Fitting an antibody to a charged helix and its neighbouring loops

A lysine and an aspartate on the same face of a helix ask opposite things of a binder. Each needs a suitable polar partner to repay the cost of shedding water, while the greasier surface around them needs close packing. That was the problem posed by this site on a bacterial anaerobic ribonucleoside-triphosphate reductase-activating protein.

Target sequence: MSHNMIADYKRFLMTDGEGIRCSLYVSGCPFHCEQCYNASIWDFQAGHPYNEKLEAQIMDDLAQSFVQGITFLGGEPLLNTGVLLPLARRIRERFGHTKDIWCWTGYTWEELMRDGESADKMELLREIDILVDGRYLKDQHDSLLQFRGSRNQRIIDVPASLERGEVVIWSKLHDQERFIPEIYGHERAAGEGDAS

Starting antibody Fv: VH: EVQLVESGGGLVQPGGSLRLSCATSGFTFSEYWMSWVRQAPGKGLVWIGEVSPGGSITNYTPSLKDQFTISRDNAKNTLYLQMNSLRAEDTAVYYCTRELLETSGIYLGYILYWGQGTLVTVSS VL: DIQMTQSPSSLSASVGDRVTITCRASQDINDFLNWYQQKPGKAPKLLIYYASSLQSGVPSRFSGSGSGTDFTFTISSLQPEDIATYYCQQGYSLTMTFGQGTKLEIK

The predicted pose of the binder on its target:
Amino acid sequence: MSHNMIADYKRFLMTDGEGIRCSLYVSGCPFHCEQCYNASIWDFQAGHPYNEKLEAQIMDDLAQSFVQGITFLGGEPLLNTGVLLPLARRIRERFGHTKDIWCWTGYTWEELMRDGESADKMELLREIDILVDGRYLKDQHDSLLQFRGSRNQRIIDVPASLERGEVVIWSKLHDQERFIPEIYGHERAAGEGDAS
Amino acid sequence: EVQLVESGGGLVQPGGSLRLSCATSGFTFSEYWMSWVRQAPGKGLVWIGEVSPGGSITNYTPSLKDQFTISRDNAKNTLYLQMNSLRAEDTAVYYCTRELLETSGIYLGYILYWGQGTLVTVSS
Amino acid sequence: DIQMTQSPSSLSASVGDRVTITCRASQDINDFLNWYQQKPGKAPKLLIYYASSLQSGVPSRFSGSGSGTDFTFTISSLQPEDIATYYCQQGYSLTMTFGQGTKLEIK
């Protein structure tokens, strides 16, 4: 259960998506993947409360001309919509689409599209440009992947996927293998860190 | 060693204007929120306002917003306070301050480093 | 604008006494409450941040507690060098505010 806690905020990274990014690490993850890089922040009460000062810092950092956008990651961003949805909307109000939004999630696209998922997850998803979906699976680990830790994970163009009603893979993906979604039959996996 | 050195204080007539400067050294100035705090003689601390590391966001105590302007020049490692329409109650020591970044990279709204202060006296 | 009310406004205590100062916020500020010490003629010094975290180099006789709206600052055994004015300050909102201060004197 989310308590709107933030595990970490890192300015100006290049490892958590395309370009120079602000990275906001939320706390709390229900998936507990084996060897997860972020196991220390699975607790929904870990870290510090989100506050106006942190949001102001994020907005100031995003205003820098060399920053491409923001990345939501850490624990599970889609279970932290109380923090992330208002923030994403403020980013769109201030910057339009000149700053992009990337998000890592342990959910799959197909899980998010199922009937009965909460409306707030879909509202946040509509603000996201790129979604890296899927739980880390140790038996599918591949250190050569762009921005992800295991072959089951996908880098999804969210606006294109919502428009077409099907998964559209990010057009700049160029690692050596095209992944087929493994929605059924996935096993829990331990993880080294995500491509973060 | 972190250093914050205020200057520009002195005697000014009511209705006048004054600009304070804070020269900084010993840290990467552009990475920190900077703020001004004042203290009238024998009185408590009053937070005036702050400016973000990039300079795009300023926040002020509401009653002071129309009178004071905070700015920074990251190329010169200098913080400024422009004070206008000064009145006797603006007589105070003015401190330049730097906020400490929490180990997680999150600002928790506390002030670790304070300058020595500069006295502004508003009197006819 | 978040109002911070300190109690008492002044107090006298003897060396070795336990000293308690309270700070009340006009709204819930979670743990975003800091404590400062100011000795005469000097700039303030941060003692406690985030309600209960002791700043590096601050003696362990100083402590802070509380959350939400009600906060307590404690000196477990008063020392002569602790004569000062103490301030609480909220960092919850973008417009920081200080309490009015508590002047501490030795009997």

All structures and outcomes here were computed, and none has experimental backing. The prefixes H: and L: mark the binder's heavy and light chains, and target residues have no prefix. Numbering runs sequentially along each chain, without an antibody numbering scheme.

In the starting model, H:Glu50 and H:Glu99 formed salt bridges with Lys53, and H:Trp33 lay against Lys53, Ala56 and Gln57. CDR-H2 hydrogen-bonded to Asp60, further along the same helix. CDR-H3 reached Ile6 and Asp8, while the light chain met the loop around His48 and the start of the helix. At each step, a script made substitutions in the parent sequence, meaning the best design so far, and only an improvement replaced it.

Step 1 was H:S30H + H:P53V + H:L101F, and the model output was severely impaired binding. H:Ser30 in CDR-H1 had only grazed Arg11, H:Pro53 in CDR-H2 had grazed Arg11 and Asp60, and H:Leu101 in CDR-H3 had no steady contact. The variant could not be placed confidently. So few old contacts explained little, though losing proline's rigidity may have unsettled the loop that held Asp60.

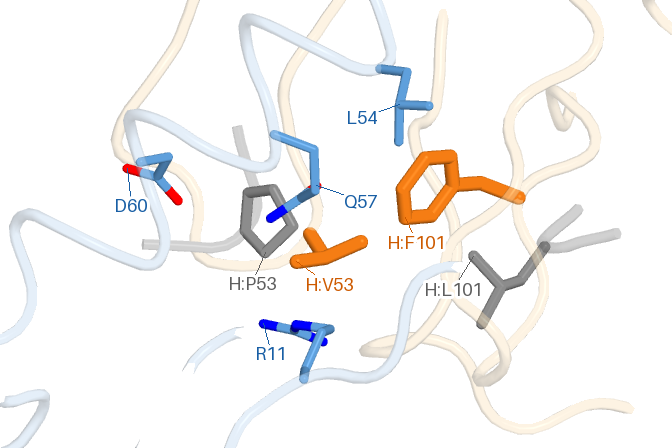
H:P53V and H:L101F near Arg11, Leu54, Gln57 and Asp60, with old side chains in gray, new ones in orange and target residues in blue. In every panel, a dashed line is a polar contact in that particular model; a bond that most other predictions lack is treated as absent in the text.

In step 2, H:I106L + L:L94W produced looser predicted binding than the parent sequence. H:Ile106 in CDR-H3 had rested on Ile6 and Asp8, and L:Leu94 in CDR-L3 on Glu52 and Lys53. No reliable pose emerged. Both positions stayed hydrophobic, so shape, perhaps the bulk of tryptophan, was a likelier problem than polarity.

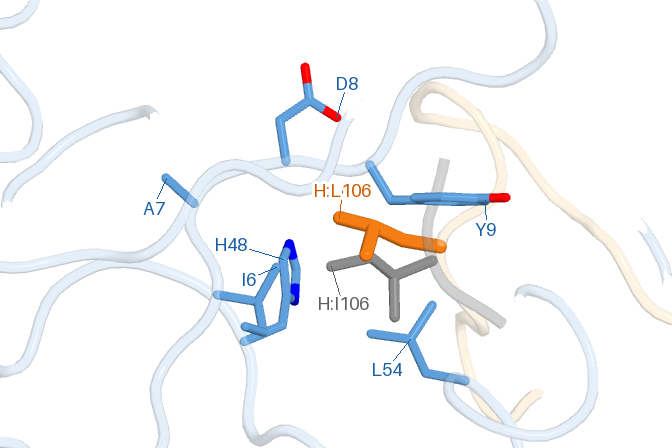
H:I106L beside Ile6, Asp8, Tyr9 and His48.

Introducing H:W33T + H:E102L + L:L94F in step 3 sharply lowered predicted affinity. H:Trp33 in CDR-H1 had covered Lys53, Ala56 and Gln57 with a broad ring that threonine could hardly replace. H:Glu102 had merely brushed His48, and the leucine against Glu52 and Lys53 was exchanged too. Without a dependable pose, the lost ring was only a suspect.

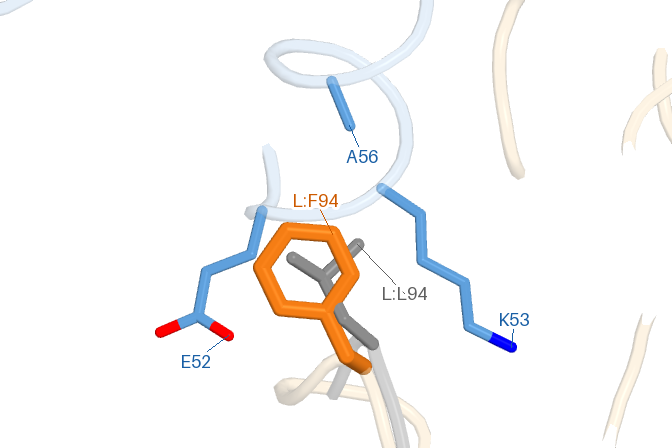
L:L94F beside Glu52, Lys53 and Ala56.

In step 4, the H:P53T + L:L94V change greatly decreased computed affinity and left the pose uncertain. Valine is shorter than leucine and may not have reached the carbon stems of Glu52 and Lys53. The CDR-H2 proline was also gone again, so either substitution could have been responsible.

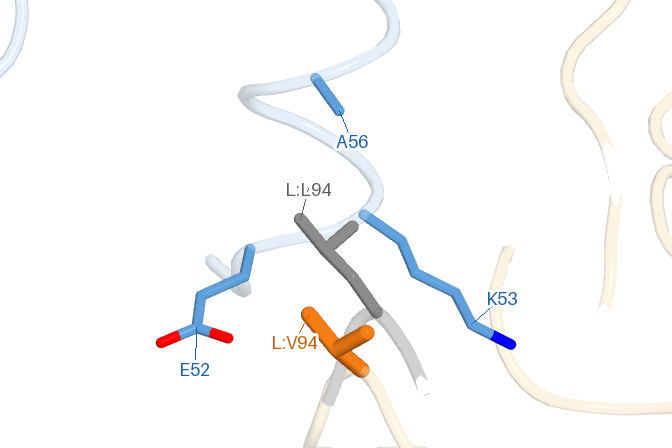
L:L94V with Glu52, Lys53 and Ala56.

With L:S93Q + L:L94F in step 5, predicted binding went far down. L:Ser93 had made only glancing contact with Glu52, whereas its leucine neighbour had sat against the helix. The model found no convincing placement. With the heavy chain untouched, this suggested that CDR-L3 had trouble accommodating the larger pair.

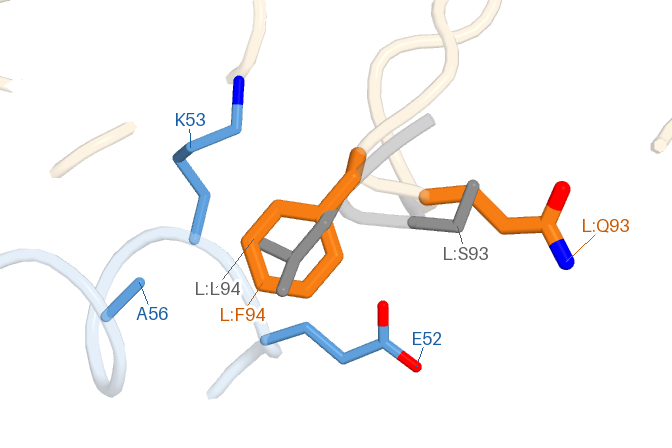
L:L94F and L:S93Q near Glu52, Lys53 and Ala56.

The binder bearing H:E50D + H:S56Y, in step 6, outperformed the parent sequence in the prediction and took its place. Both positions lay in CDR-H2. The shorter H:Asp50 still formed the salt bridge with Lys53. H:Tyr56 gave up serine's side-chain hydrogen bond to Asp60, kept the backbone one, and laid its ring against Asp60 and Ala63. Alanine leaves room for a ring to approach a helix, so this packing plausibly helped, although the substitutions were not tested apart. Elsewhere, L:Tyr50 stopped packing against His48.

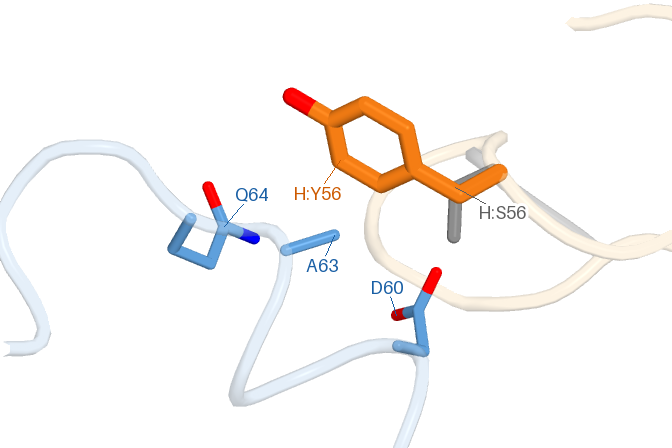
H:S56Y alongside Asp60, Ala63 and Gln64.

For step 7, H:S52R + H:I57L + L:F32L, the model indicated badly impaired binding. H:Ser52 had hydrogen-bonded to Asp60, H:Ile57 had lain against Ala56, Met59 and Asp60, and L:Phe32 in CDR-L1 had met Pro49. No trustworthy pose remained. Arginine complements aspartate in charge, but may have been too long for a space that fitted serine.

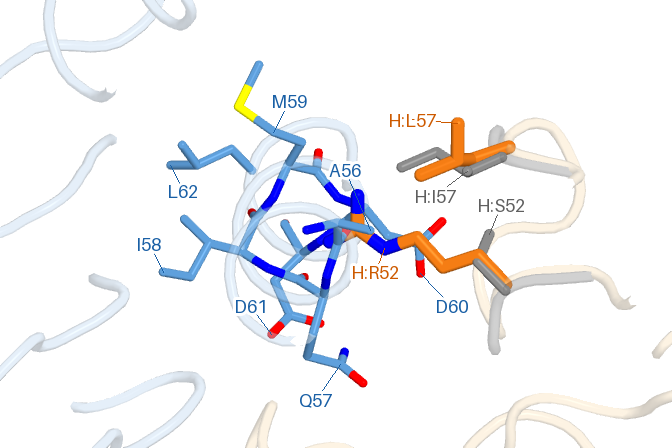
H:S52R and H:I57L, laid onto the earlier design's pose, near Ala56, Met59 and Asp60.

Compared with the parent sequence, H:Y56S + L:L94I in step 8 gave much looser modelled binding. The restored serine regained its side-chain hydrogen bond to Asp60, but the ring's packing on Asp60 and Ala63 disappeared. L:Ile94 kept the contacts with Glu52 and Lys53 and added a backbone hydrogen bond to Glu52, while L:Tyr50 packed and hydrogen-bonded with His48. The extra hydrogen bonds apparently could not make up for the lost ring or the reshaped leucine position.

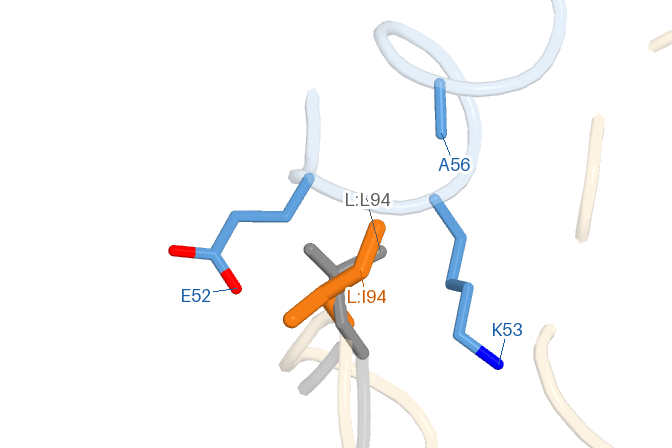
L:L94I against Glu52, Lys53 and Ala56.

Introducing H:S52K + H:G54N + L:Y50L in step 9 lowered expected affinity steeply, with no credible pose. H:Ser52 and the backbone of H:Gly54 had both hydrogen-bonded to Asp60, while L:Tyr50 in CDR-L2 had only skimmed His48 and Pro49. As with arginine, a positive charge aimed toward Asp60 was not enough. Larger side chains may have crowded this compact turn.

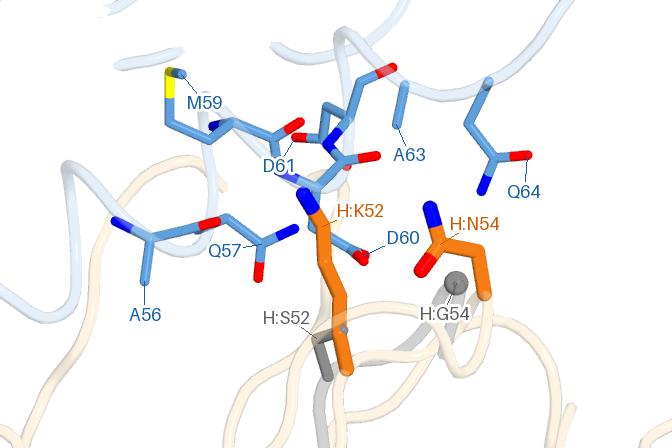
H:S52K and H:G54N, laid onto the earlier design's pose, around Gln57, Asp60 and Gln64.

In step 10, the H:Y56Q + L:F32T change caused a large decrease in predicted affinity. It removed one aromatic ring from Asp60 and Ala63 and another from Pro49, and the model could no longer settle on a pose. Flexible, polar glutamine was probably a poor stand-in for tyrosine's flat face, but the two effects could not be separated.

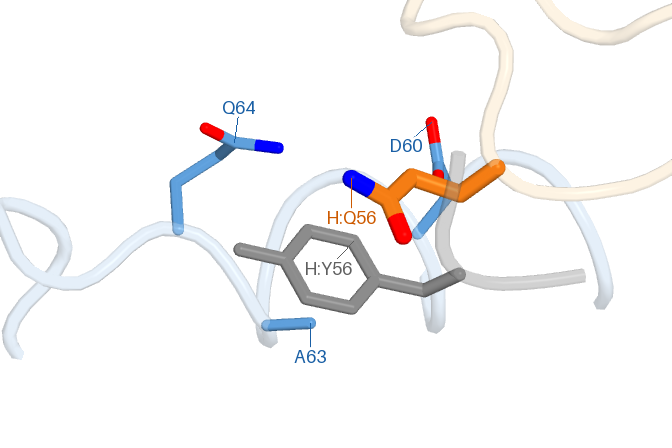
H:Y56Q near Asp60, Ala63 and Gln64.

When step 11 made H:P53R + H:S104H + L:S93P, computed binding fell a long way. In this parent, H:Pro53 had leaned on Gln57, H:Ser104 in CDR-H3 had shared a backbone hydrogen bond with Tyr9, and L:Ser93 had just reached Glu52. The variant's placement was unreliable. Removing one proline and installing another could have disturbed either loop's shape.

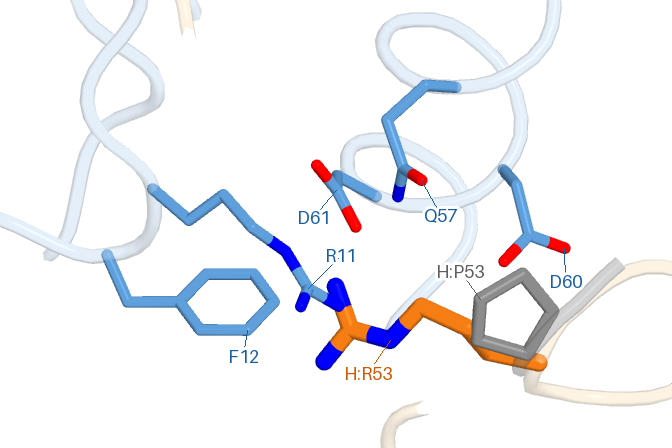
H:P53R, laid onto the earlier design's pose, near Arg11, Gln57 and Asp60.

The step 12 binder, bearing H:Y56S + H:I57T, was predicted to underperform the parent sequence by a wide margin. H:Ser56 hydrogen-bonded to Asp60 through its side chain, but the backbone bond and ring packing were gone. H:Thr57 hardly reached Asp60, where isoleucine had also covered Ala56 and Met59. New hydrogen bonds from H:Tyr107 and L:Leu94 to Lys53, and packing of H:Trp33 on Gln57, did not compensate. This stretch of helix seemed to need nonpolar cover.

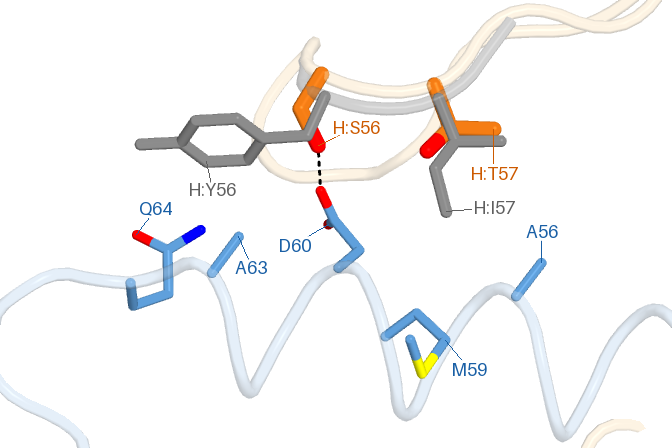
H:Y56S and H:I57T facing Ala56, Met59, Asp60 and Ala63.

Model output for H:S104W + H:G105Q, step 13, was essentially unaltered binding, so the parent sequence stayed. The backbone hydrogen bond from H:Ser104 to Tyr9 vanished, as did the faint contacts of H:Gly105 with Tyr9 and Leu54. Neither new residue touched the target steadily, suggesting that the tip of CDR-H3 could take bulk by turning it away.

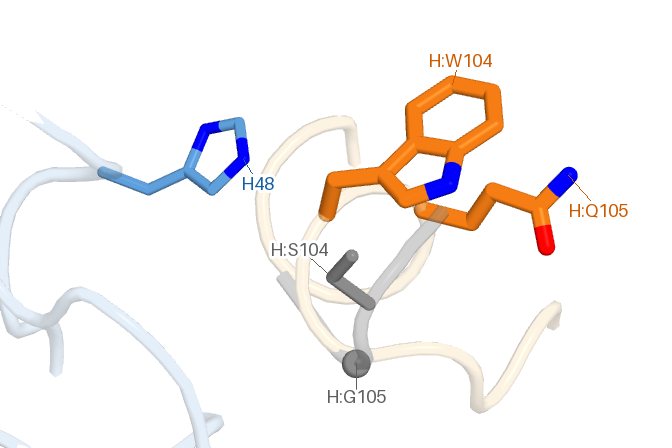
H:S104W and H:G105Q near His48, with the old binder laid onto the new pose.

In step 14, H:S104D + H:Y107F + L:G91S produced tighter predicted binding and became the parent sequence. H:Tyr107 in CDR-H3 had packed against Lys53. H:Phe107 packed against His48 and Leu54 instead, keeping the backbone hydrogen bond to Asn51. Without a hydroxyl to satisfy, the ring may have suited this more hydrophobic spot. H:Asp104 lost the bond to Tyr9, and neither it nor L:Ser91 in CDR-L3 made steady contact, though indirect contributions remained possible.

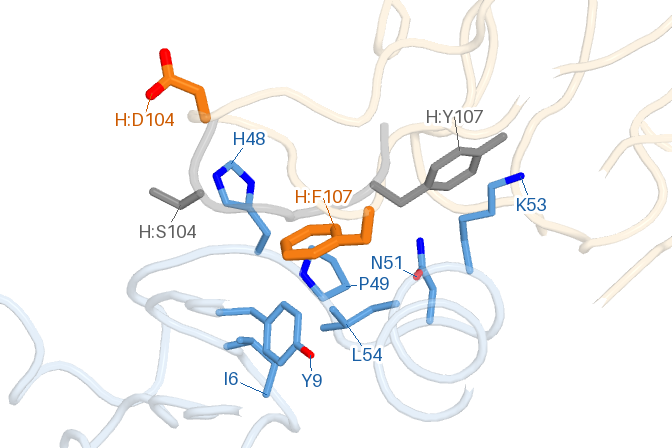
H:Y107F and H:S104D among Tyr9, His48, Asn51, Lys53 and Leu54.

Introducing H:D104N + L:F32G in step 15 raised predicted affinity, and this variant was carried forward. H:Asn104 only brushed Asp8, and L:Gly32 gave up the phenylalanine's packing on Pro49 and Asn51. The gains appeared elsewhere: the backbone of H:Gly55 hydrogen-bonded to Asp60, and H:Thr103 packed against Tyr9 and bonded to it backbone to backbone. Removing a ring, or a negative charge near Asp8, may have let the binder settle differently.

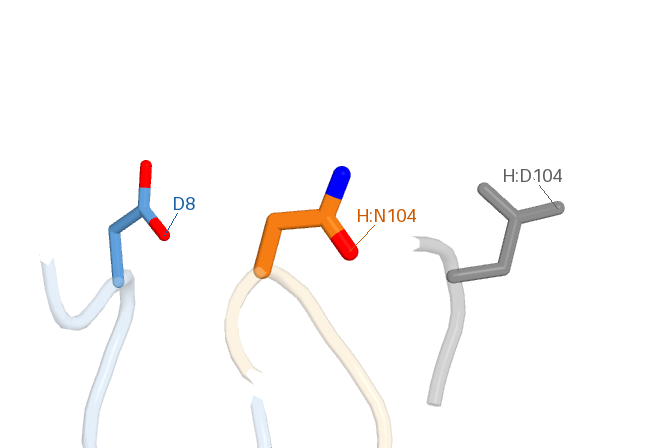
H:D104N near Asp8, with the old binder laid onto the new pose.

In step 16, the H:N104D + H:I106M change did not appreciably alter modelled affinity and was not kept. H:Met106 rested on His48 as isoleucine had, and aspartate brushed Asp8 as asparagine had. The charge returned at no evident cost, hinting that L:F32G had mattered more in the previous step, unless methionine masked a penalty.

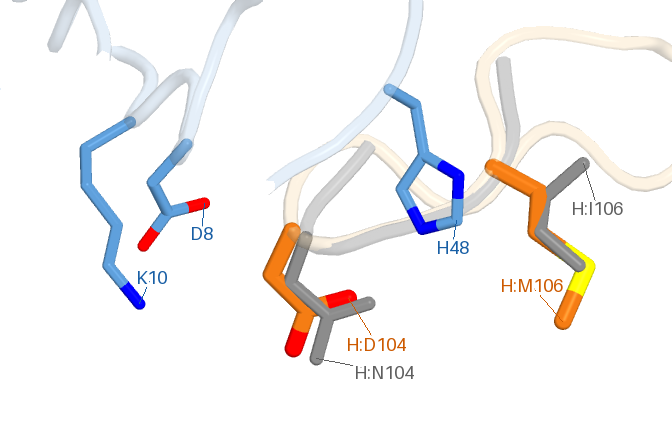
H:I106M and H:N104D near Asp8, Lys10 and His48.

With H:G54V + H:F107Y in step 17, predicted binding went down. H:Val54 kept the backbone hydrogen bond to Asp60 and added packing on Asp60 and Gln64, and H:Tyr56 reached Arg94, but H:Ile57 lost its contact with Asp60. H:Tyr107 held on to Asn51 and Leu54 but left Ile6 and His48, packing on Tyr9 and hydrogen-bonding to its backbone. H:Thr103 lost its own hold on Tyr9. Both substitutions seemed to win contacts at their neighbours' expense.

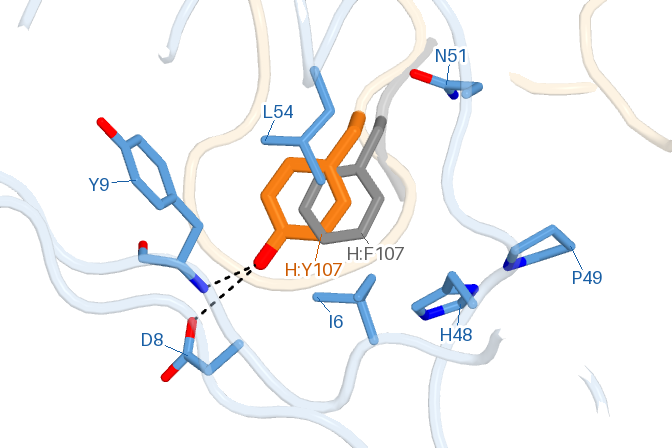
H:F107Y among Ile6, Tyr9, His48, Asn51 and Leu54.

The best design overall came from step 15. It carried H:E50D + H:S56Y + H:S104N + H:Y107F + L:F32G + L:G91S, had a confidently modelled interface, and was predicted to bind far better than the start.

Final sequence: VH: EVQLVESGGGLVQPGGSLRLSCATSGFTFSEYWMSWVRQAPGKGLVWIGDVSPGGYITNYTPSLKDQFTISRDNAKNTLYLQMNSLRAEDTAVYYCTRELLETNGIFLGYILYWGQGTLVTVSS VL: DIQMTQSPSSLSASVGDRVTITCRASQDINDGLNWYQQKPGKAPKLLIYYASSLQSGVPSRFSGSGSGTDFTFTISSLQPEDIATYYCQQSYSLTMTFGQGTKLEIK

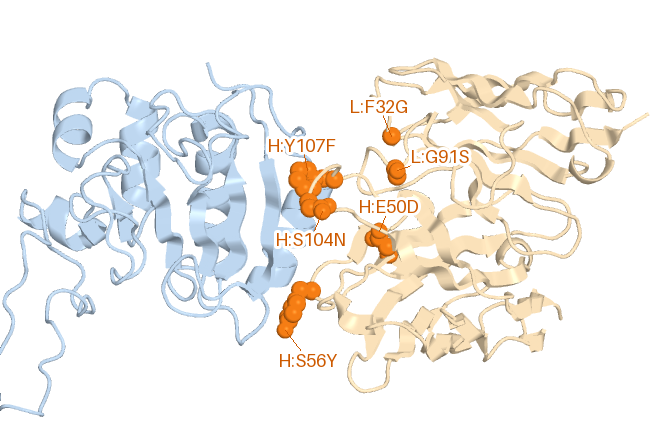
The whole final complex, with the target in pale blue, the binder in pale orange and side chains that differ from the start as orange spheres.

The predictions favored a different treatment for each charge on the helix. Lys53 was met by the carboxylates of H:Asp50 and H:Glu99, with H:Trp33, H:Leu101 and L:Leu94 packed around it. Asp60 was held by neutral donors: the small hydroxyl of H:Ser52 and the backbone of H:Gly54, H:Gly55 and H:Tyr56. Next to these, the favored cover was an aromatic ring at H:56, over Ala63 and Gln64, and a hydrophobic side chain at H:57.

Beside the helix, the models favored phenylalanine at H:107 against Ile6, His48 and Leu54, isoleucine or methionine at H:106 on His48, and backbone pairing between H:Thr103 and Tyr9. H:104 accepted varied side chains, and L:32 did not need its ring.

Since every step combined substitutions, the warnings were less certain for any single position. The predictions disfavored variants with long cations at H:52, larger residues at H:54, or replacements for H:Trp33, H:Pro53, H:Tyr56, H:Ile57 or L:Leu94. They also argued against trading close packing on the helix for extra hydrogen bonds.